The target is the KH-like domain of the GTPase Der from Nautilia profundicola.

Target sequence: KRIPTATLNKWIEEATIRHHLPTDIGGKEVKIFYATQYKTKPPTIALIMNRNKLHFSYRRYLVNFLRKKEDFEGTPIIFVARKKG

Starting nanobody, numbered sequentially along the chain: EVQLVESGGGLVQAGGSLRLFCAASGFTSNDGVFAWLRQAPGKRREWVATINYGGKADYADSVKDRFTISRDNAKNTVSLQMNSLKPEDTAIYFCARTAIEYRGGVIELNIYWGQGTQVTVSS

Co-folded model of the target and the binder:
């Protein structure tokens, strides 16, 4: 299943306003700028961020949040953090 | 200029009710998500409720069935009706709203915050 980019980003919008990403060790804000799904088997979502790593607990939060929007039938959802430029 | 202004906070006795308001201005789109979050002394900020443009509301378990979030898209406002208040609800309450902005040909999600309004529930 491929989620349209606009729909996916609406879901990320809801997720991030509910639960702010943890700051990094230096106390600086960690931010997701946008998301896009580029694989379907397994569903793989790139998160364009100001960091190249997503905190483990936040990844679990996002997986749980997204499954409430789209049931991938229990298939693992893969997140790949990419640092913006 | 983007601005969020909260109002309606105050002192109330346990079991009482209070209604918070948030007025938004300066946003270029009308499809953002509104949220209320709160921060009690010495604690991390926690989510209370969200409402999307279509009016779908969700609540934290600790306030479910006591609090009601609503929005007026024409006035660009959001409110939080708080009933059956407990001392544990004492906190600074923040209004927040998302905006999806375009910068250099790409989308960028931003979250804007108000200054907060104090709610104190006495036993």
């Amino acid at each position: 299943k491929r989620i349209p980019t606009a729909t996916l980003n609406k879901w990320i919008e809801e997720a991030t306003i509910r639960h702010h990403l943890p700051t990094d060790i230096g106390g600086k804000e960690v931010k997701i700028f946008y998301a896009t799904q580029y694989k379907t088997k397994p569903p793989t979502i790139a998160l364009i961020m100001n960091r190249n790593k997503l905190h483990f607990s936040y990844r679990r939060y996002l997986v749980n949040f997204l499954r409430k929007k789209e049931d991938f039938e229990g298939t693992p959802i893969i997140f790949v953090a990419r640092k913006k430029g | 200029e983007v601005q969020l202004v909260e109002s309606g906070g105050g002192l109330v006795q346990a079991g009482g009710s209070l209604r918070l308001f948030c007025a938004a201005s300066g946003f270029t789109s009308n499809d953002g998500v509104f949220a209320w979050l709160r921060q009690a002394p010495g604690k991390r900020r926690e989510w209370v409720a969200t409402i999307n443009y279509g009016g779908k509301a969700d609540y934290a378990d600790s306030v479910k069935d006591r609090f009601t979030i609503s929005r007026d898209n024409a006035k660009n406002t959001v409110s939080l009706q708080m009933n059956s208040l407990k001392p544990e609800d004492t906190a600074i309450y923040f209004c927040a709203r998302t905006a999806i902005e375009y910068r250099g040909g790409v989308i960028e999600l931003n979250i804007y915050w108000g200054q907060g309004t104090q709610v104190t529930v006495s036993s």

However believable they look, the structures and binding effects described here are computed predictions, and none has been measured.

## Round 1: D58E

Asp58, in the binder's CDR2, rests against the target's Arg18 and forms a salt bridge with it. What happens when this acid grows by one carbon?

Predicted binding is essentially unchanged. Glu58 keeps the salt bridge but lies near the target's Glu14, whose like charge may offset any benefit of longer reach. The starting nanobody remains the parent sequence, the best design so far and the basis for the next replacement.

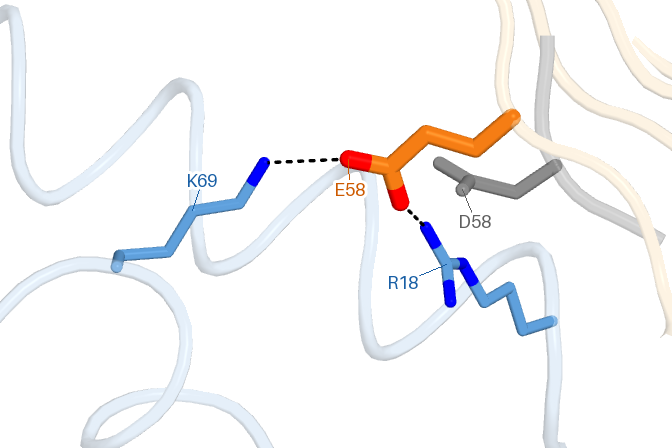
D58E is shown with the old side chain in gray, the new one in orange, and target residues Arg18 and Lys69 in blue. In every panel, a dashed line is a polar contact in that particular model; the text goes by what most predictions agree on, which may be fewer bonds.

## Round 2: N52F

Asn52 of CDR2 only grazes Glu14 on a target helix. How does phenylalanine fare in its place?

Predicted affinity falls sharply. The variant has no reliably modelled pose, so contacts cannot explain the loss, though a large nonpolar ring is plausibly a poor neighbor for a carboxylate.

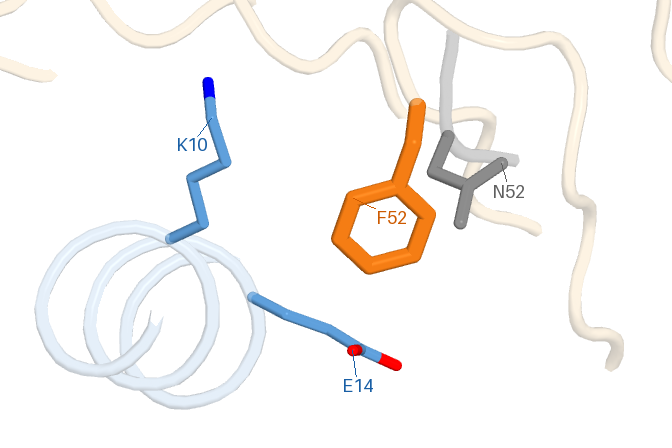
N52F is shown with the target's Lys10 and Glu14.

## Round 3: N52Y

What if the same Asn52, at the edge of the target's Glu14, becomes tyrosine?

This is a poorer predicted binder than the parent sequence, though the loss is smaller than with phenylalanine. Tyr52 lies against Glu14. Elsewhere, the binder's Leu109 reaches target Ile12, while its Asp58 stops packing against target Arg18. An aromatic ring may be too bulky here, with the hydroxyl making it more tolerable beside an acid.

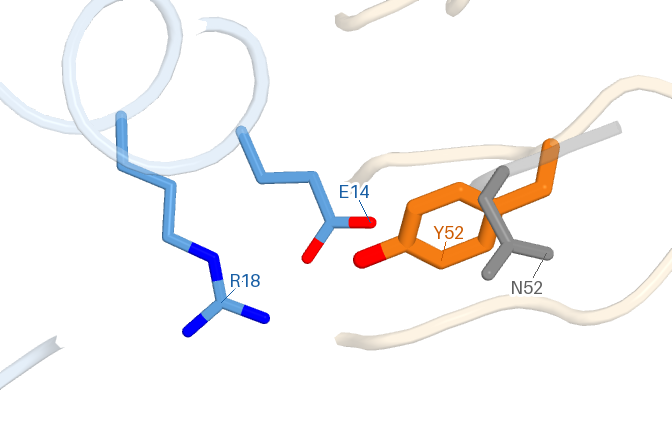
N52Y appears alongside target residues Glu14 and Arg18.

## Round 4: I111W

In CDR3, Ile111 sits against Thr16 and Ile17 of the target helix. What does the much broader side chain of tryptophan do here?

It brings a large predicted loss. No dependable arrangement of the complex emerges, so it is only an inference that the indole outgrows the space isoleucine fills.

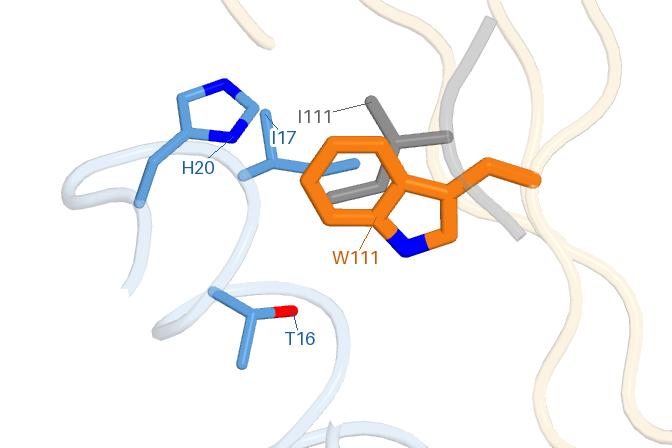
I111W is drawn with the target's Thr16, Ile17 and His20.

## Round 5: D31S

Asp31 in CDR1 makes only glancing contact with the target's Glu13. Does exchanging its charge for a serine hydroxyl matter?

Predicted affinity stays about level, and the parent sequence is kept. Ser31 is just as marginal a neighbor of Glu13, suggesting that this position contributes little in this design.

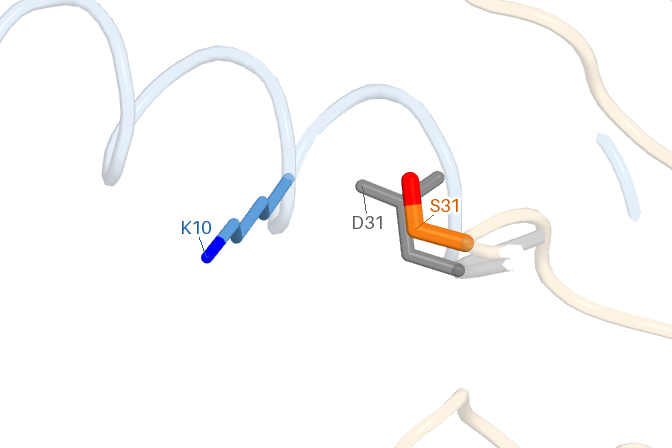
D31S is shown with the target's Lys10.

## Round 6: T98V

Thr98 of CDR3 hydrogen-bonds to the target's Glu13 and nestles against both that residue and Ile17. Valine has nearly the same shape, with a methyl in place of the hydroxyl. How do they compare?

With valine, predicted binding is greatly reduced, and the binder cannot be placed with confidence. Since the size hardly changes, the likeliest cause is the missing hydrogen bond, which could leave the Glu13 carboxylate covered but without a partner.

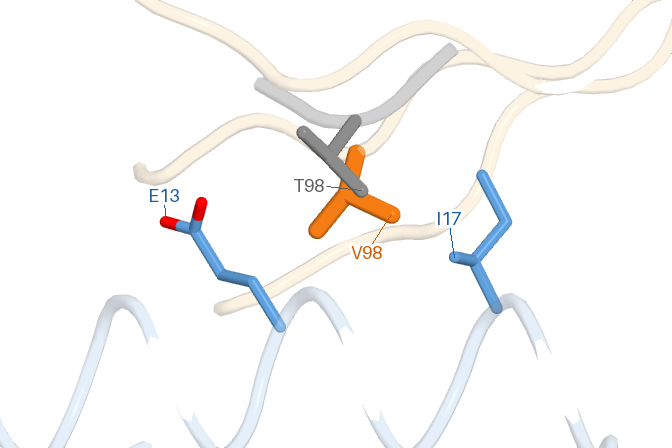
T98V appears with target residues Glu13 and Ile17.

## Round 7: I111A

What follows when the binder's Ile111, which covers target Thr16 and Ile17, is cut back to alanine?

Predicted affinity is lower. The pose is too uncertain to read contacts from, but a lone methyl group probably cannot cover the helix surface as isoleucine does.

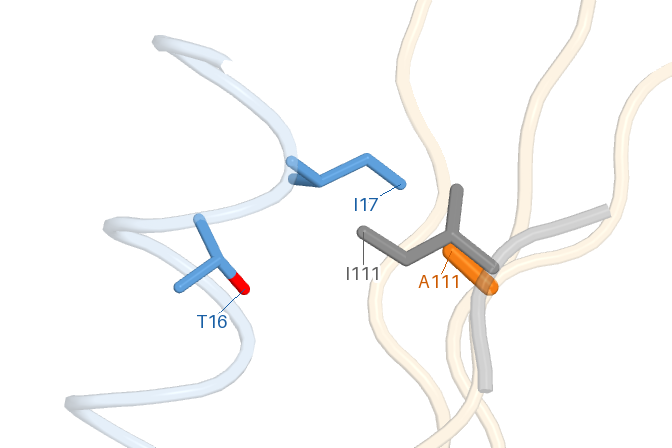
I111A is drawn with Thr16 and Ile17 of the target.

## Round 8: I100M

Ile100 in CDR3 leans on the target's Glu13. What is the effect of methionine, which is also nonpolar but longer and unbranched?

Predicted affinity rises, and I100M joins the parent sequence. Met100 still lies against Glu13, while the binder's Val33 loses touch with that residue and its Asp58 comes near target Glu14. These shifts do not explain the gain, although a flexible side chain may settle more easily along the helix.

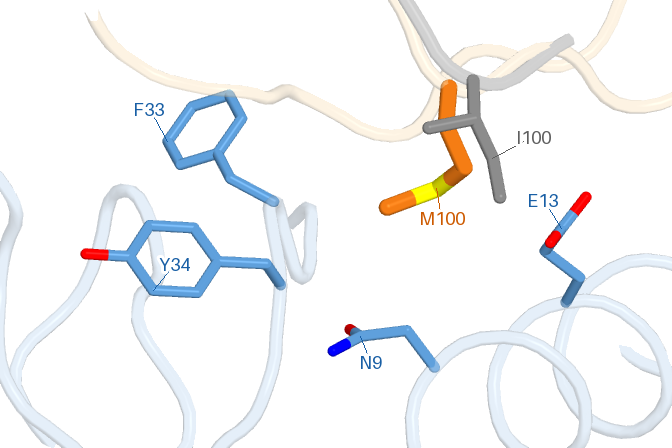
I100M is shown with the target's Asn9, Glu13, Phe33 and Tyr34.

## Round 9: I111V

The binder's Ile111 still spans target Thr16 and Ile17. How does valine, with the same branching and one carbon fewer, perform there?

The result is a predicted loss. Val111 keeps the contact with Ile17 but no longer reaches Thr16, which suggests that the extra carbon of isoleucine does useful work.

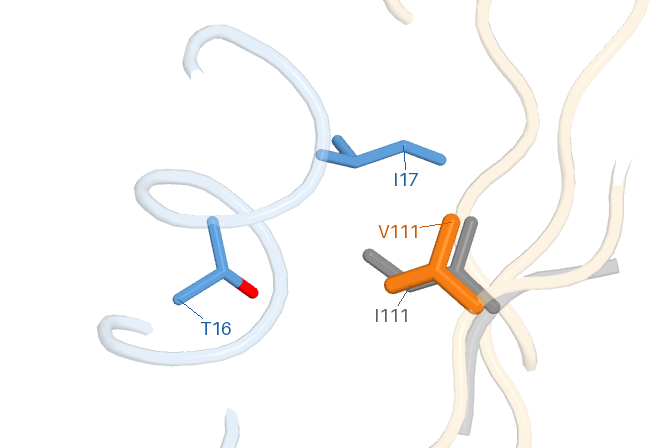
I111V appears alongside target Thr16 and Ile17.

## Round 10: I111W

With Met100 now in the binder, what happens when tryptophan again replaces Ile111 over the target's Thr16 and Ile17?

Predicted affinity is once more far lower. This time there is a pose to inspect: Trp111 leaves both residues for the target's His20, which the binder's Trp113 also meets, and binder Ile107 loses contact with target Tyr34. The ring seems unable to fit the original site and may disturb CDR3 as it moves elsewhere.

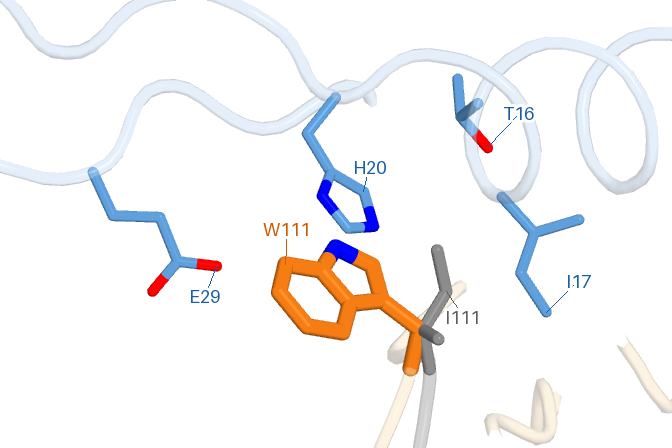
I111W is shown with target residues Thr16, Ile17, His20 and Glu29.

## Round 11: I111E

Ile111 offers target Thr16 and Ile17 a purely nonpolar side chain. What if the binder presents a charged glutamate instead?

Predicted binding is reduced. Glu111 touches Ile17 and hydrogen-bonds to the target's His20, but gives up Thr16. As with tryptophan, binder Trp113 meets His20 and binder Ile107 parts from target Tyr34. The new hydrogen bond apparently cannot make up for the close nonpolar fit of isoleucine.

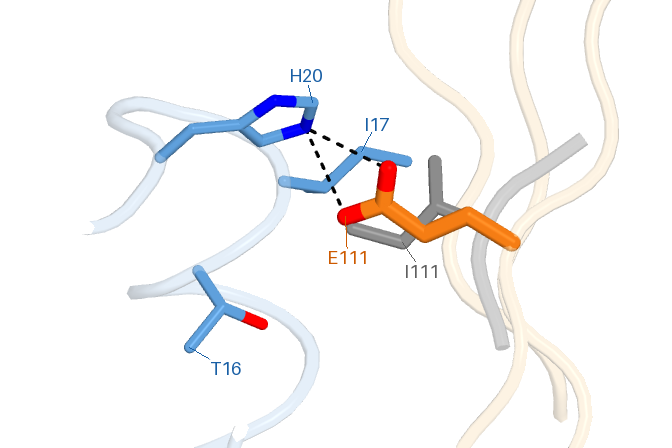
I111E is drawn with the target's Thr16, Ile17 and His20.

## Round 12: A35M

Ala35 of CDR1 sets its methyl group against the target's Ile17. How does the interface respond to the longer hydrophobic chain of methionine?

The variant is a much poorer predicted binder, with no trustworthy pose. Alanine already reaches Ile17, so there is probably no room for more atoms, however well their chemistry matches.

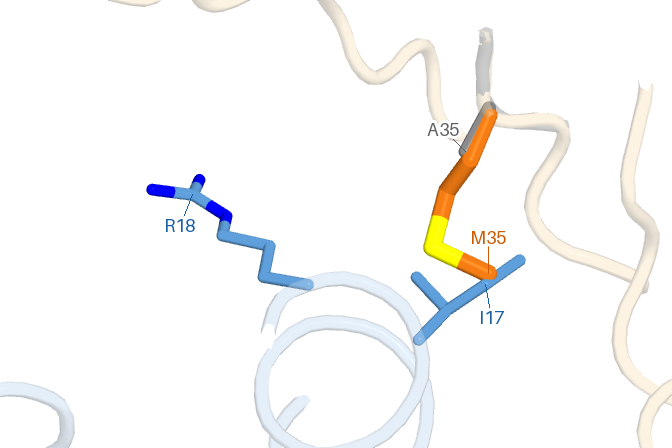
A35M, laid onto the pose of the parent sequence, is shown with target Ile17 and Arg18.

## Round 13: I107P

Ile107 in CDR3 contacts Tyr34 on a target strand. What comes of proline, whose ring restricts the backbone?

Predicted binding is improved, and I107P is carried forward with I100M. Pro107 keeps the Tyr34 contact, and the binder's neighboring Glu108 gains a salt bridge to target Lys31. Proline often sits well on aromatic rings, and it may also hold the loop in a shape that suits this charge pair.

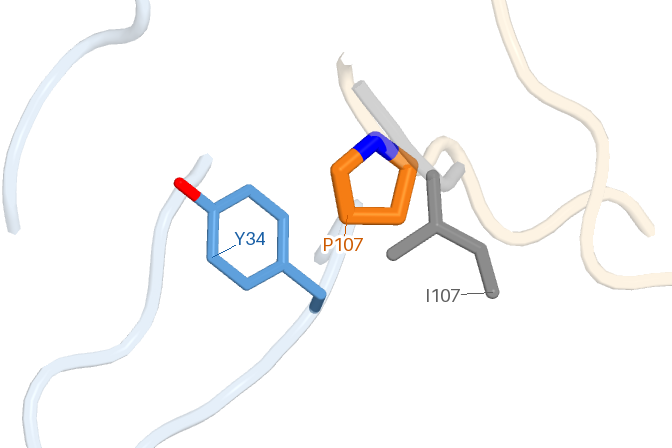
I107P appears with Tyr34 of the target.

## Round 14: L109F

Leu109 of CDR3 touches Glu13 on the target helix and Phe33 on the target strand, and its backbone hydrogen-bonds to that of Phe33. How does phenylalanine do at this junction?

Predicted affinity falls steeply. Phe109 keeps the backbone bond and adds contacts with target Asn9, Ile12, Ile32 and Tyr34, but the bridge from binder Glu108 to target Lys31 disappears. Touching more residues need not mean a better fit, and here it probably reflects crowding.

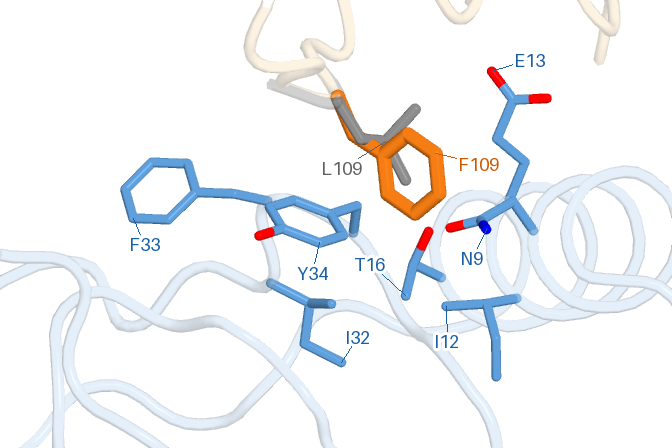
L109F is shown among target residues Asn9, Ile12, Glu13, Thr16, Ile32, Phe33 and Tyr34.

## Round 15: T98H

The binder's Thr98 lies against target Ile17 and hydrogen-bonds to target Glu13. What happens with histidine, a larger residue that can also donate a hydrogen bond?

A large predicted loss follows. His98 touches the same residues, but its hydrogen bonds go to the backbone of Glu13 and to target Thr16. The binder also loses the packing of Ile111 against target Ile17 and of Asp58 against target Arg18, along with its Glu108 bridge to target Lys31. Taken with the valine result, this suggests that the site needs a side chain both small and polar.

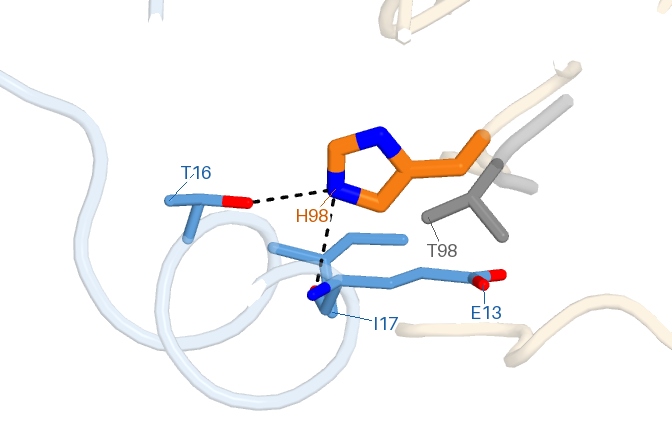
T98H is drawn with the target's Glu13, Thr16 and Ile17.

## Round 16: P107S

Pro107 of the binder rests on the target's Tyr34. What changes with serine, which is small, polar and more flexible?

Predicted affinity is lower than for the parent sequence. Ser107 merely brushes target Phe33, Tyr34 and Lys84, and binder Glu108 loses its bridge to target Lys31. This fits the idea that proline supplies both a nonpolar surface and a useful loop shape.

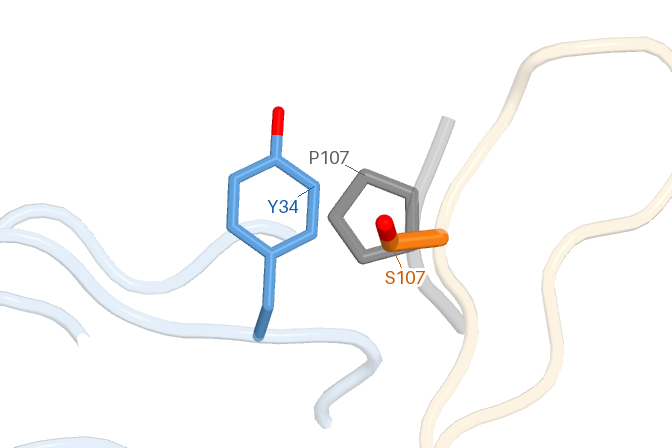
P107S appears alongside the target's Tyr34.

## Round 17: V106D

Val106 in CDR3 lies against Lys84 in a target loop. What does an aspartate do next to that positive charge?

Predicted binding is about the same, so the parent sequence keeps valine. Asp106 touches Lys84 without forming a salt bridge, perhaps because the binder's Glu108 already pairs with that lysine.

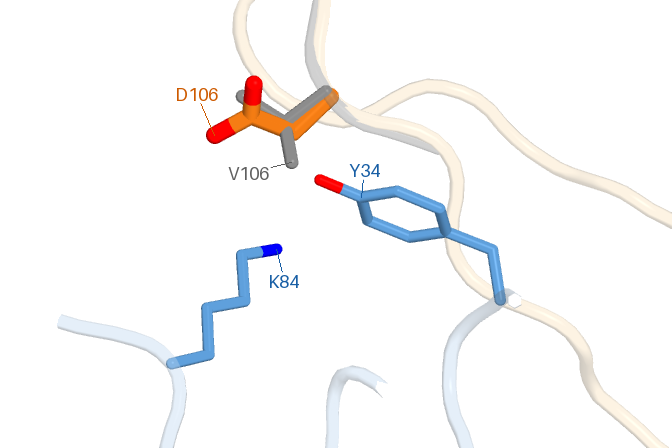
V106D is shown with target residues Tyr34 and Lys84.

## The resulting design

The best design of the series carries I100M+I107P. Its predicted affinity is far higher than that of the starting nanobody, and its interface is modelled with moderate confidence.

Final sequence: EVQLVESGGGLVQAGGSLRLFCAASGFTSNDGVFAWLRQAPGKRREWVATINYGGKADYADSVKDRFTISRDNAKNTVSLQMNSLKPEDTAIYFCARTAMEYRGGVPELNIYWGQGTQVTVSS

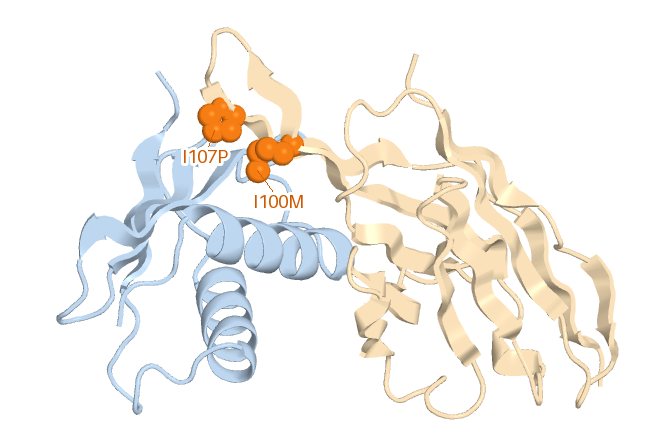
The whole final complex is shown with the target in pale blue, the binder in pale orange, and the side chains changed by I100M+I107P as orange spheres.

## What this target wants from a binder

The predictions favor a close fit of small and medium side chains around Glu13, Thr16 and Ile17 of the target helix. The binder's Ala35 and Ala96 meet Ile17, its Thr98 offers Glu13 a compact hydrogen-bond donor, and its Ile111 spans Thr16 and Ile17, outranking the smaller, larger and charged alternatives tried. Flexible methionine is preferred to isoleucine at binder position 100, and in the final model it lies against target Asn9.

Along the target strand, the models favor a CDR3 with proline at 107 against Tyr34 and leucine at 109 pairing its backbone with Phe33. Acidic binder residues meet the surrounding positive charges of the target: Glu108 with Lys31 and Lys84, Asp58 with Arg18 and, in the final model, Asp31 with Lys10. The replacements tried at binder positions 31, 58 and 106 make little predicted difference, so these sites appear to allow some freedom.

The predictions argue against added bulk at binder positions 35, 52, 98, 109 and 111, against removing the hydroxyl at 98, and against giving up nonpolar contact at 107 or 111.